Engineer: How does a binder hold on to a site that mixes positive and negative charges with polar groups, an aromatic ring and a loop of small residues? That is the problem posed by our target, a putative transcriptional regulator.

The target sequence, possibly a single domain, is: MNNTIREIIKNKNLKTIEVIRKVGVAKSYFYDVMNGASIPSLQIARRISDELEVPLDELFPEETFETRN

The starting minibinder, of 83 residues, is: SKKEKLKLLKKLFKKILKEDSFPEHKELASDIFYDVVPDDDIESQKKFANLIKAAKKPSPEGRKETKKLLIELIDIVDKKINQ

Modelled complex:
Amino acid sequence: MNNTIREIIKNKNLKTIEVIRKVGVAKSYFYDVMNGASIPSLQIARRISDELEVPLDELFPEETFETRN
Amino acid sequence: SKKEKLKLLKKLFKKILKEDSFPEHKELASDIFYDVVPDDDIESQKKFANLIKAAKKPSPEGRKETKKLLIELIDIVDKKINQ
Repeated sequence: MNNTIREIIKNKNLKTIEVIRKVGVAKSYFYDVMNGASIPSLQIARRISDELEVPLDELFPEETFETRN
Repeated sequence: SKKEKLKLLKKLFKKILKEDSFPEHKELASDIFYDVVPDDDIESQKKFANLIKAAKKPSPEGRKETKKLLIELIDIVDKKINQ
């Protein structure tokens, strides 16, 4: 799965470990997502979007997350 | 230290290769890998992600790819130890 997480972190001069801490997920899980080895839940994808201040469709342009109540 | 963690990772990858046991050790291997391999080492990061994906495949092709990627990752780690 292609995503723009790594590029956004680099471009905003952020520290990956601080992003992980603020999103509130395990370090290995975040890297799995960032490297395209796992697809995150909608909830986690939104947390990443909020923390990085980038719309979800720009972070995960090839993914459609279903919205559920 | 970083070098000690690299040696541990090499040993763990060799154990995983011998035992075909990546799922049992994935979390420990990931924790060490992401601690010692820089985010901008794209080739190494991509190869580890491919290992994770290959290990999820229950086919002979998946097992073959898993072993190939482990051998390549062991070589990468060994080179980092000897720098």

Analyst: The target's helices present Arg6, Thr16, Lys27, Ser28, Tyr31, Asp32, Met34 and Asn35, and a loop adds Gly36, Ala37 and Ser38. The binder faces them with helices 2 and 3 and the loop between. All structures and changes in binding here are computed, not measured.

Engineer: In that binder loop, Asp39 hydrogen-bonds to target Thr16 and Tyr31, rests against Tyr31, and bonds to Arg6 through its backbone. Would D39Y tighten or loosen the grip?

Analyst: Loosen it greatly, the prediction says. No reliable bound arrangement emerges. Tyrosine may be too bulky to sit where the short carboxylate meets the target's hydroxyls.

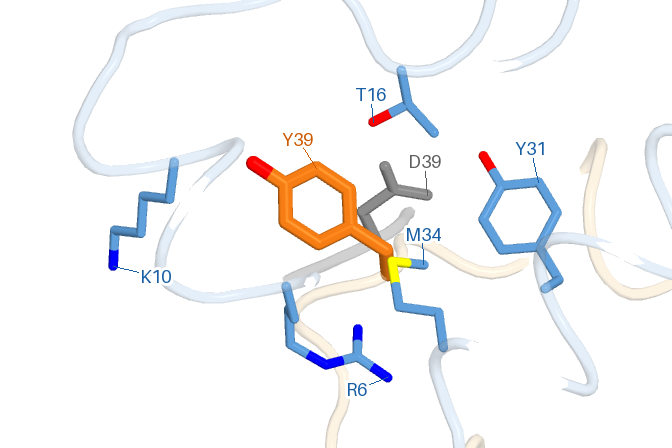
D39Y near target Arg6, Thr16 and Tyr31, with the old side chain gray, the new one orange and target residues blue. Throughout, dashed lines are the polar contacts of just the one model drawn; only those that persist from model to model count as bonds in the text.

Engineer: Binder Asp35 in helix 2 grazes target Lys27, and Ala49 in helix 3 lies against target Asn35. Changing both along with Asp39, does D35E/D39E/A49M help or hurt?

Analyst: It hurts predicted binding badly, and the binder's placement becomes uncertain. Charges are preserved but each side chain grows, so fit may be the trouble. No single substitution can be blamed.

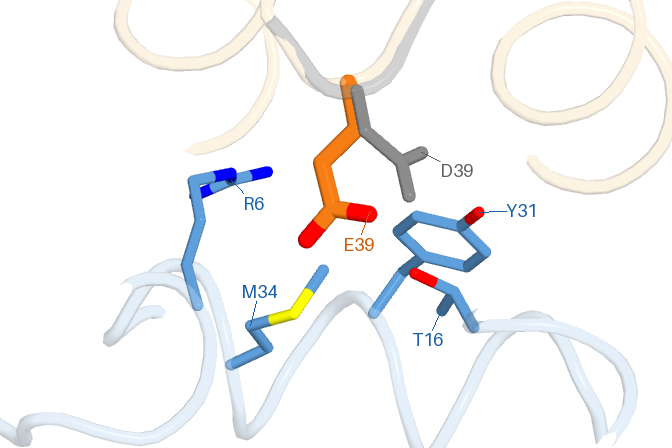
D39E laid onto the earlier design's pose, near target Arg6, Thr16 and Tyr31.

Engineer: Binder Tyr34, in helix 2, contacts target Ser28 and Tyr31 and hydrogen-bonds to Asp32. Is it true that Y34H would leave binding unaffected?

Analyst: Yes, essentially unaffected in the model. His34 keeps only the Tyr31 contact. Binder Asp35 gains a salt bridge to target Lys27, while binder Ile42 leaves target Arg6. Perhaps a ring against Tyr31 suffices, or the changes offset each other. The starting design remains our baseline.

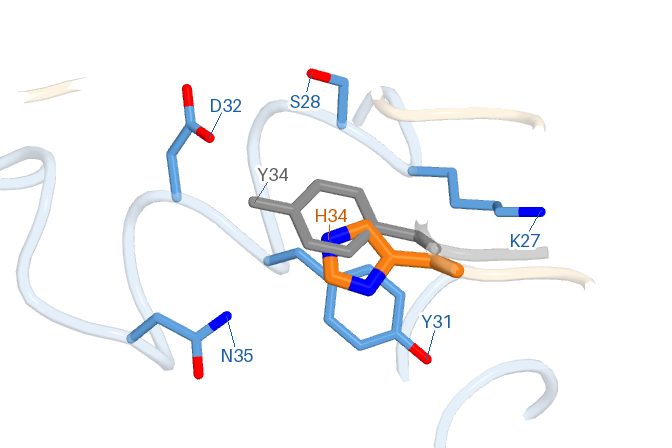
Y34H beside target Ser28, Tyr31 and Asp32.

Engineer: Is binding enhanced by D39N, which turns the carboxylate facing target Thr16 and Tyr31 into an amide?

Analyst: No, it is predicted to diminish, with no dependable pose. Asparagine has nearly aspartate's shape, which suggests that the charge, or having two accepting oxygens, matters.

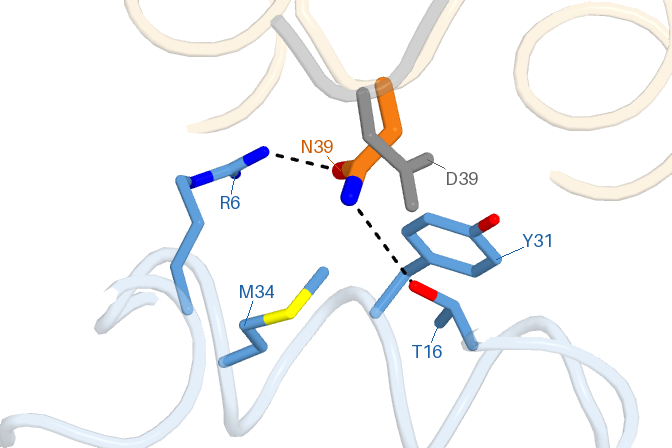
D39N near target Arg6, Thr16 and Tyr31.

Engineer: If we introduced D39H, offering those same target hydroxyls an imidazole, should we expect improvement?

Analyst: No, expect a steep decline. The complex is poorly defined. Histidine can hydrogen-bond, but probably matches neither aspartate's geometry nor its charge.

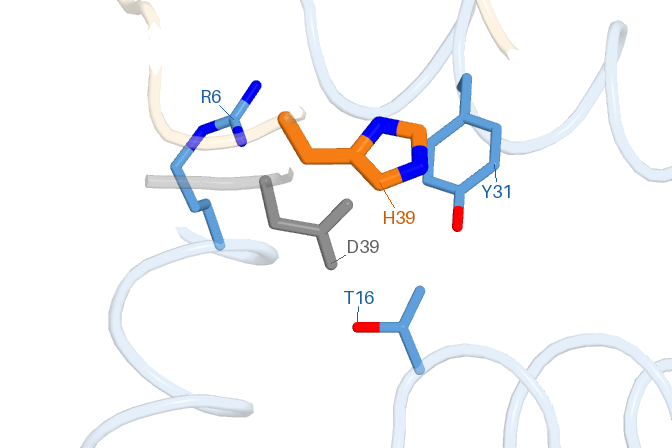
D39H with target Arg6, Thr16 and Tyr31.

Engineer: Binder Lys53, in helix 3, leans on target Ala37. Would K53E tighten or loosen the grip?

Analyst: Loosen it, as modelled, leaving no trustworthy pose. Glutamate may cover alanine less well than lysine's longer hydrocarbon stem, or its charge may suit the loop's carbonyls poorly.

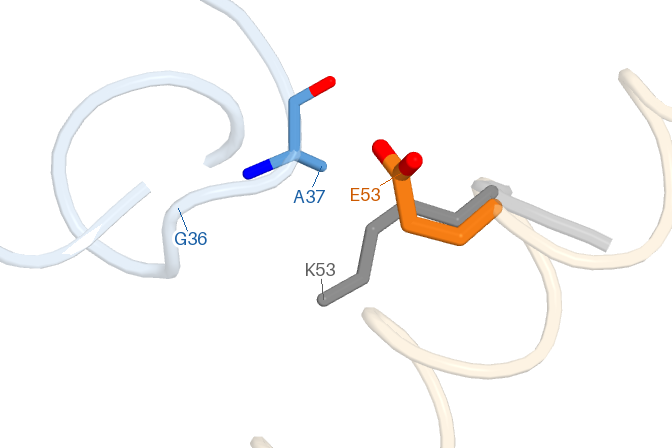
K53E beside target Gly36 and Ala37.

Engineer: Neighbouring binder Ile52 also touches target Ala37. Does I52V help or hurt?

Analyst: It helps predicted binding greatly and becomes the baseline. Val52 still touches Ala37, while binder Tyr34 loses its contact with target Ser28 and its bond to Asp32. Those contacts don't explain the gain, though removing one carbon might let helix 3 settle more comfortably.

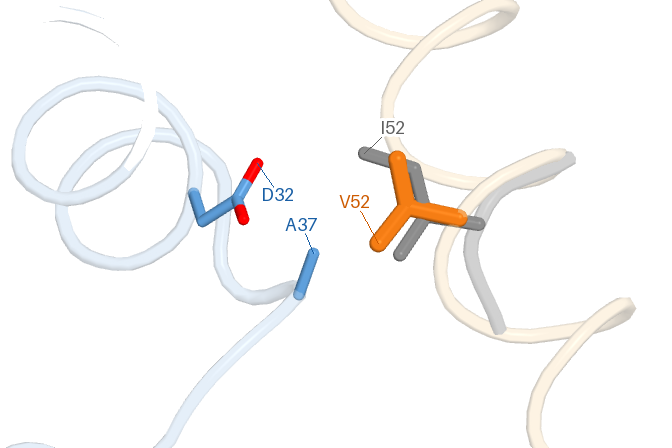
I52V near target Asp32 and Ala37.

Engineer: Binder Lys26, in helix 2, forms a salt bridge with target Asp32. Binder Asp39 still holds target Thr16 and Tyr31, and Ala49 meets target Asn35. Is it true that K26E/D39S/A49G would leave binding unaffected?

Analyst: No, computed binding drops sharply, with no convincing placement. Charge repulsion, lost hydrogen bonds and a helix loosened by glycine are all plausible, but this mutant cannot separate them.

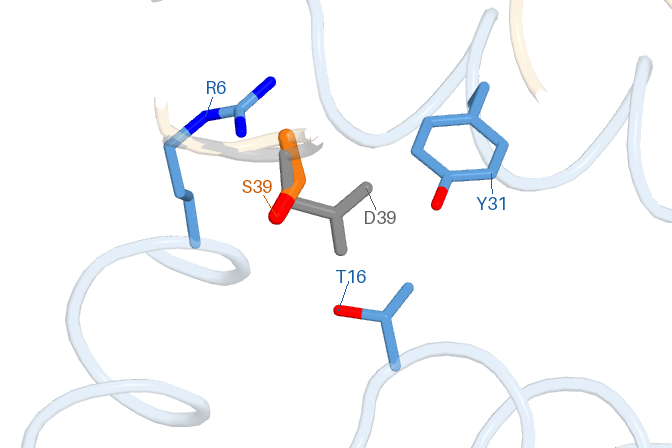
D39S laid onto the earlier design's pose, with target Arg6, Thr16 and Tyr31.

Engineer: Is binding enhanced by V52L, at the binder's contact with target Ala37?

Analyst: No, it is greatly diminished in the prediction, and the pose is unresolved. With valine ahead of both isoleucine and leucine, the space here seems to suit a compact side chain.

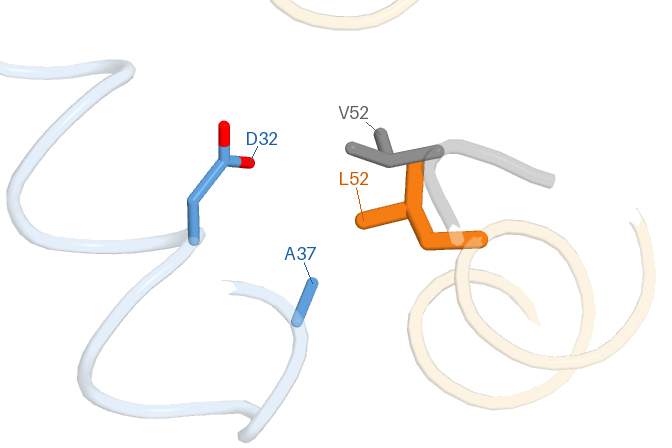
V52L near target Asp32 and Ala37.

Engineer: If we introduced A49Q, where the binder's methyl group meets target Asn35, should we expect improvement?

Analyst: No, expect a large decline, without a credible docked structure. Glutamine could in principle bond to asparagine, but there is probably too little room.

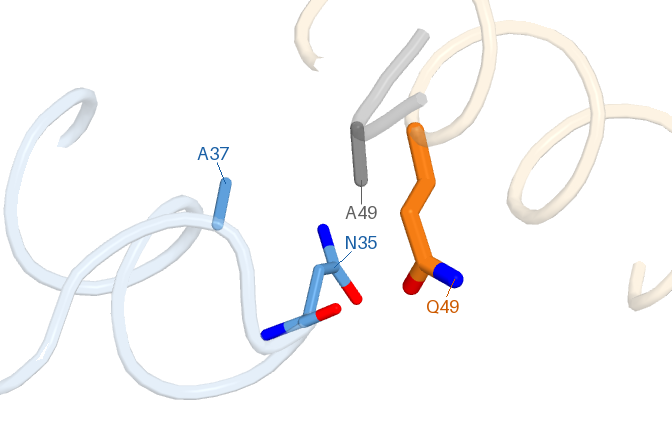
A49Q beside target Asn35 and Ala37.

Engineer: Binder Asp31, in helix 2, makes a salt bridge with target Lys27. Would D31W tighten or loosen the grip?

Analyst: Loosen it, by prediction. Trp31 only brushes Lys27, although binder Tyr34 regains contact with target Ser28. A glancing indole apparently cannot replace the charge pair.

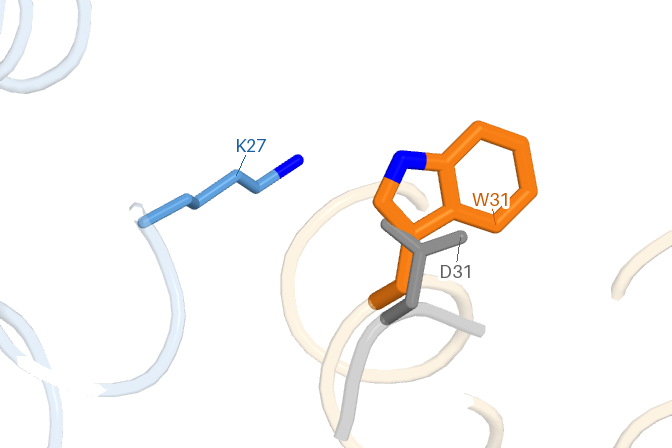
D31W beside target Lys27.

Engineer: Does K26E alone, at the binder's salt bridge with target Asp32, help or hurt?

Analyst: It hurts modelled binding severely. Glu26 puts a negative charge close to Asp32. Binder Tyr34 picks up target Ser28 and binder Asp35 pairs with target Lys27, but repulsion likely outweighs both.

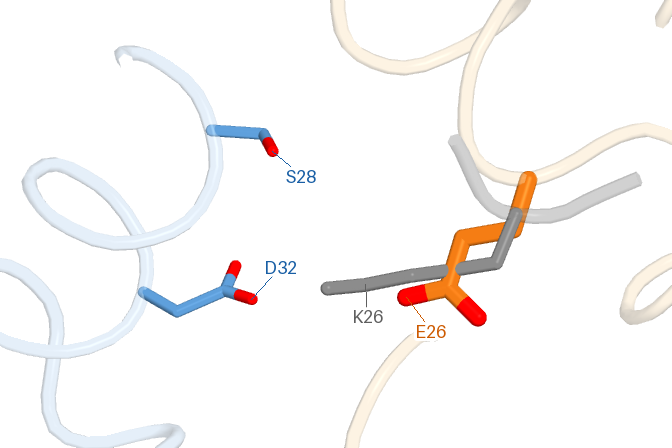
K26E near target Ser28 and Asp32.

Engineer: In the baseline, Tyr34 lies on target Tyr31, Gln45 in helix 3 hydrogen-bonds to target Asn35, and Val52 meets target Ala37. Is it true that Y34Q/Q45K/V52A would leave binding unaffected?

Analyst: No, predicted binding falls steeply, and no clear pose remains. Losing the ring, replacing the amide with a charge or trimming valine too far could each contribute.

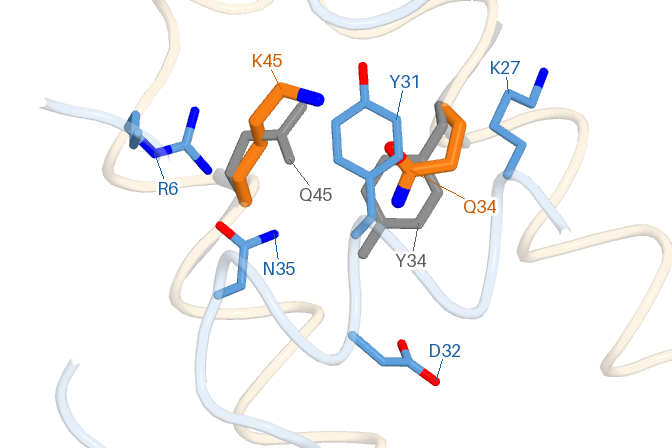
Y34Q/Q45K laid onto the earlier design's pose, near target Tyr31, Asp32 and Asn35.

Engineer: Binder Glu27, in helix 2, now only skims target Ser28. Is binding enhanced by E27Q/Y34N/Q45H, which also alters those partners of target Tyr31 and Asn35?

Analyst: No, it is expected to be much diminished, and the binder cannot be placed reliably. Like the previous mutant, this one removes the ring at binder position 34, a suggestive link that neither isolates.

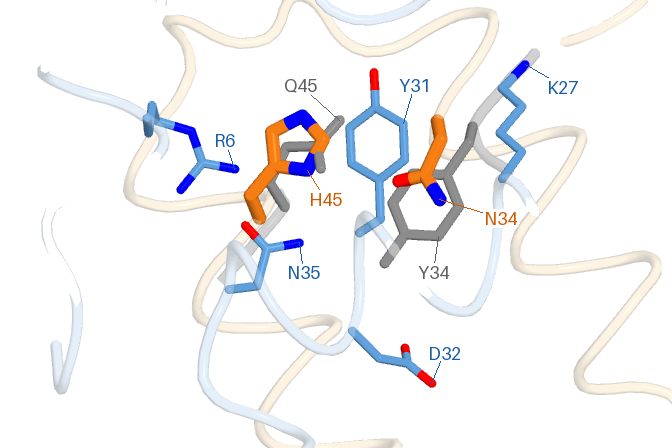
Y34N/Q45H near target Tyr31, Asp32 and Asn35.

Engineer: If we introduced D39L, at the binder aspartate that both touches target Tyr31 and bonds to it and Thr16, should we expect improvement?

Analyst: No, expect a heavy decline, with the bound geometry uncertain. Leucine branches like aspartate, but its side chain cannot hydrogen-bond, so it would probably leave the target's hydroxyls unsatisfied.

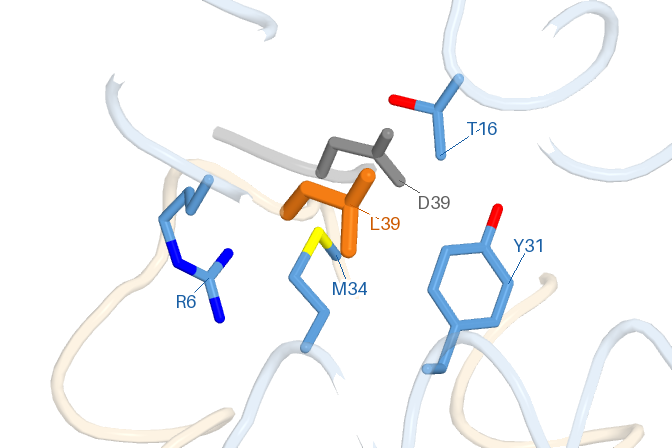
D39L with target Arg6, Thr16 and Tyr31.

Engineer: Along binder helix 3, Gln45 bonds to target Asn35, Asn50 has no lasting target contact, and Lys56 bonds to target Ser38 and the Ala37 backbone. Does Q45H/N50D/K56R help or hurt?

Analyst: It helps in the prediction, and all three join I52V in the baseline. His45 keeps the Asn35 bond and adds packing against target Tyr31 and Asn35. Arg56 retains lysine's bonds, and Asp50 stays off the target. The added packing is a plausible cause, but the credit cannot be divided. Q45H also appears in a much poorer mutant, so the accompanying substitutions matter.

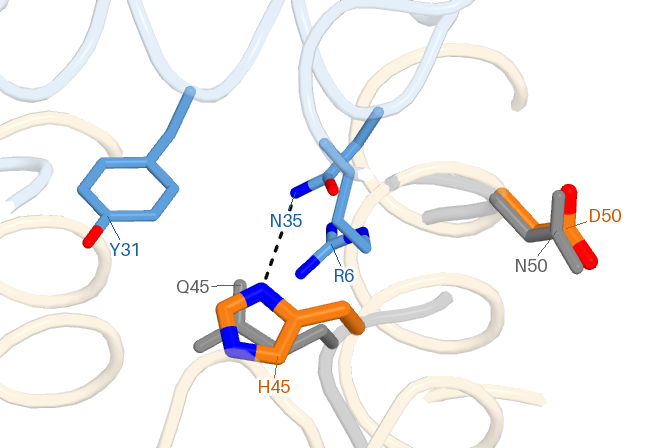
Q45H/N50D with target Arg6, Tyr31 and Asn35.

Engineer: Binder Phe48, also in helix 3, makes no persistent contact with the target. Is it true that F48K would leave binding unaffected?

Analyst: No, predicted binding rises, and F48K is carried forward. Lys48 finds no steady partner on the target either. However, binder Tyr34 regains its bond to target Asp32, Val52 now lies against that aspartate, and binder Lys26 loses its salt bridge to it. The effect looks indirect, perhaps a shift in how the helices sit.

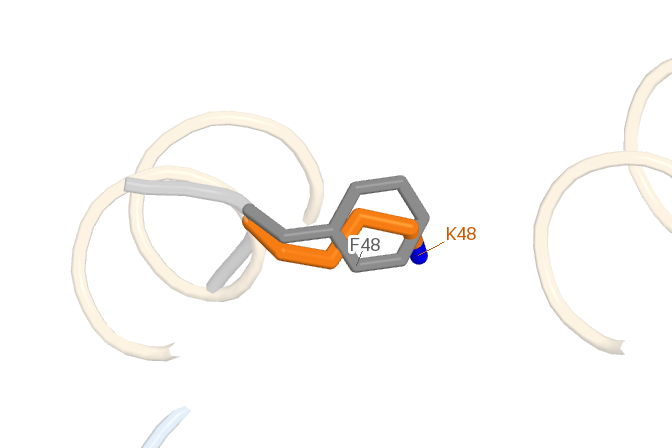
F48K, with no target residue close enough to draw.

Engineer: Binder Glu65, in helix 4, also lacks a regular target partner. Is binding enhanced by E65K?

Analyst: No, it is essentially unaltered in the model, so the baseline stands. Lys65 doesn't engage the target either, and is probably too remote for the charge reversal to matter.

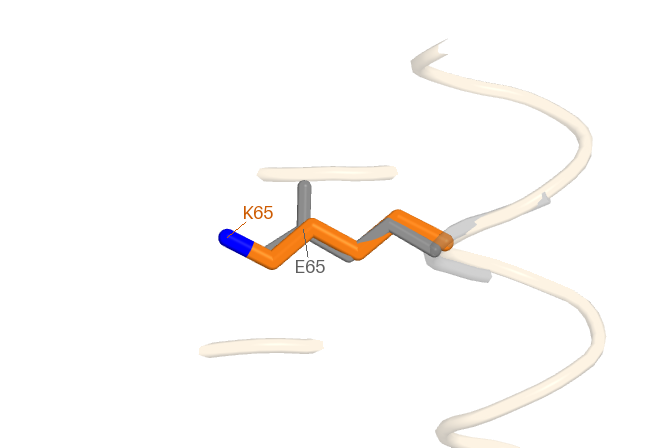
E65K, with no target residue near enough to show.

Engineer: Binder Ile42, in helix 3, rests against target Arg6. If we introduced I42L, should we expect improvement?

Analyst: No, expect no meaningful change. Leucine keeps the contact, suggesting that either hydrophobic shape can lie along the flexible arginine. Ile42 stays.

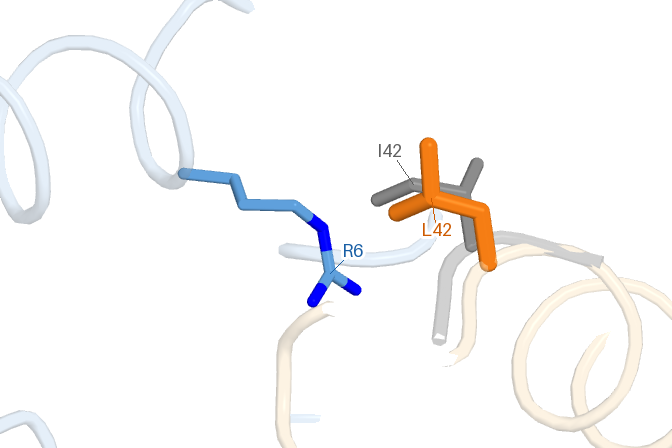
I42L beside target Arg6.

Engineer: Which design comes out best overall?

Analyst: The one carrying Q45H/F48K/N50D/I52V/K56R. It is predicted to bind far better than the start, with a confidently modelled interface.

Its sequence is: SKKEKLKLLKKLFKKILKEDSFPEHKELASDIFYDVVPDDDIESHKKKADLVKAARKPSPEGRKETKKLLIELIDIVDKKINQ

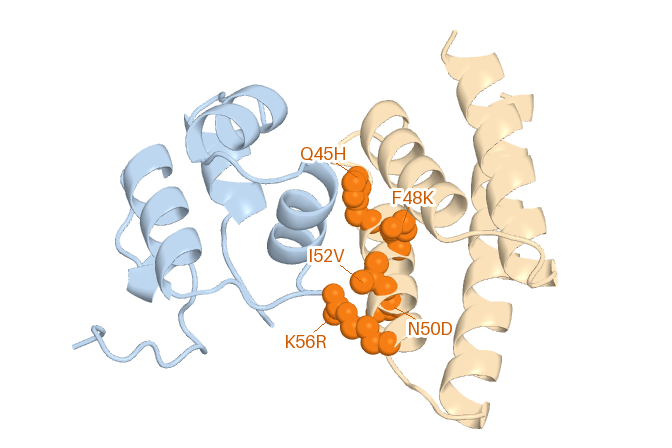
The final complex, with the target pale blue, the binder pale orange and side chains that differ from the start as orange spheres.

Engineer: What does this target want from a binder?

Analyst: The predictions favor aspartate at binder position 39, bonding to target Thr16 and Tyr31 while its backbone holds Arg6. Every replacement tried alone fares worse, even asparagine. On helix 2 they favor an acid at 31 facing target Lys27, and a ring at 34, tyrosine or histidine, against target Tyr31.

On helix 3 they favor isoleucine or leucine at 42 against target Arg6, a small alanine at 49 against target Asn35, and compact Val52 with Lys53 over target Ala37. His45 against target Tyr31 and Asn35, and Arg56 bonding to the target loop, are supported as a set with Asp50. Lysine is preferred to phenylalanine at 48, despite lying outside the direct contacts.

The predictions argue against acids at binder positions 26 and 53, tryptophan at 31, and extra bulk at 49 or 52. The best design does without the Lys26 salt bridge, so avoiding a like charge beside target Asp32 seems to matter more than pairing with it.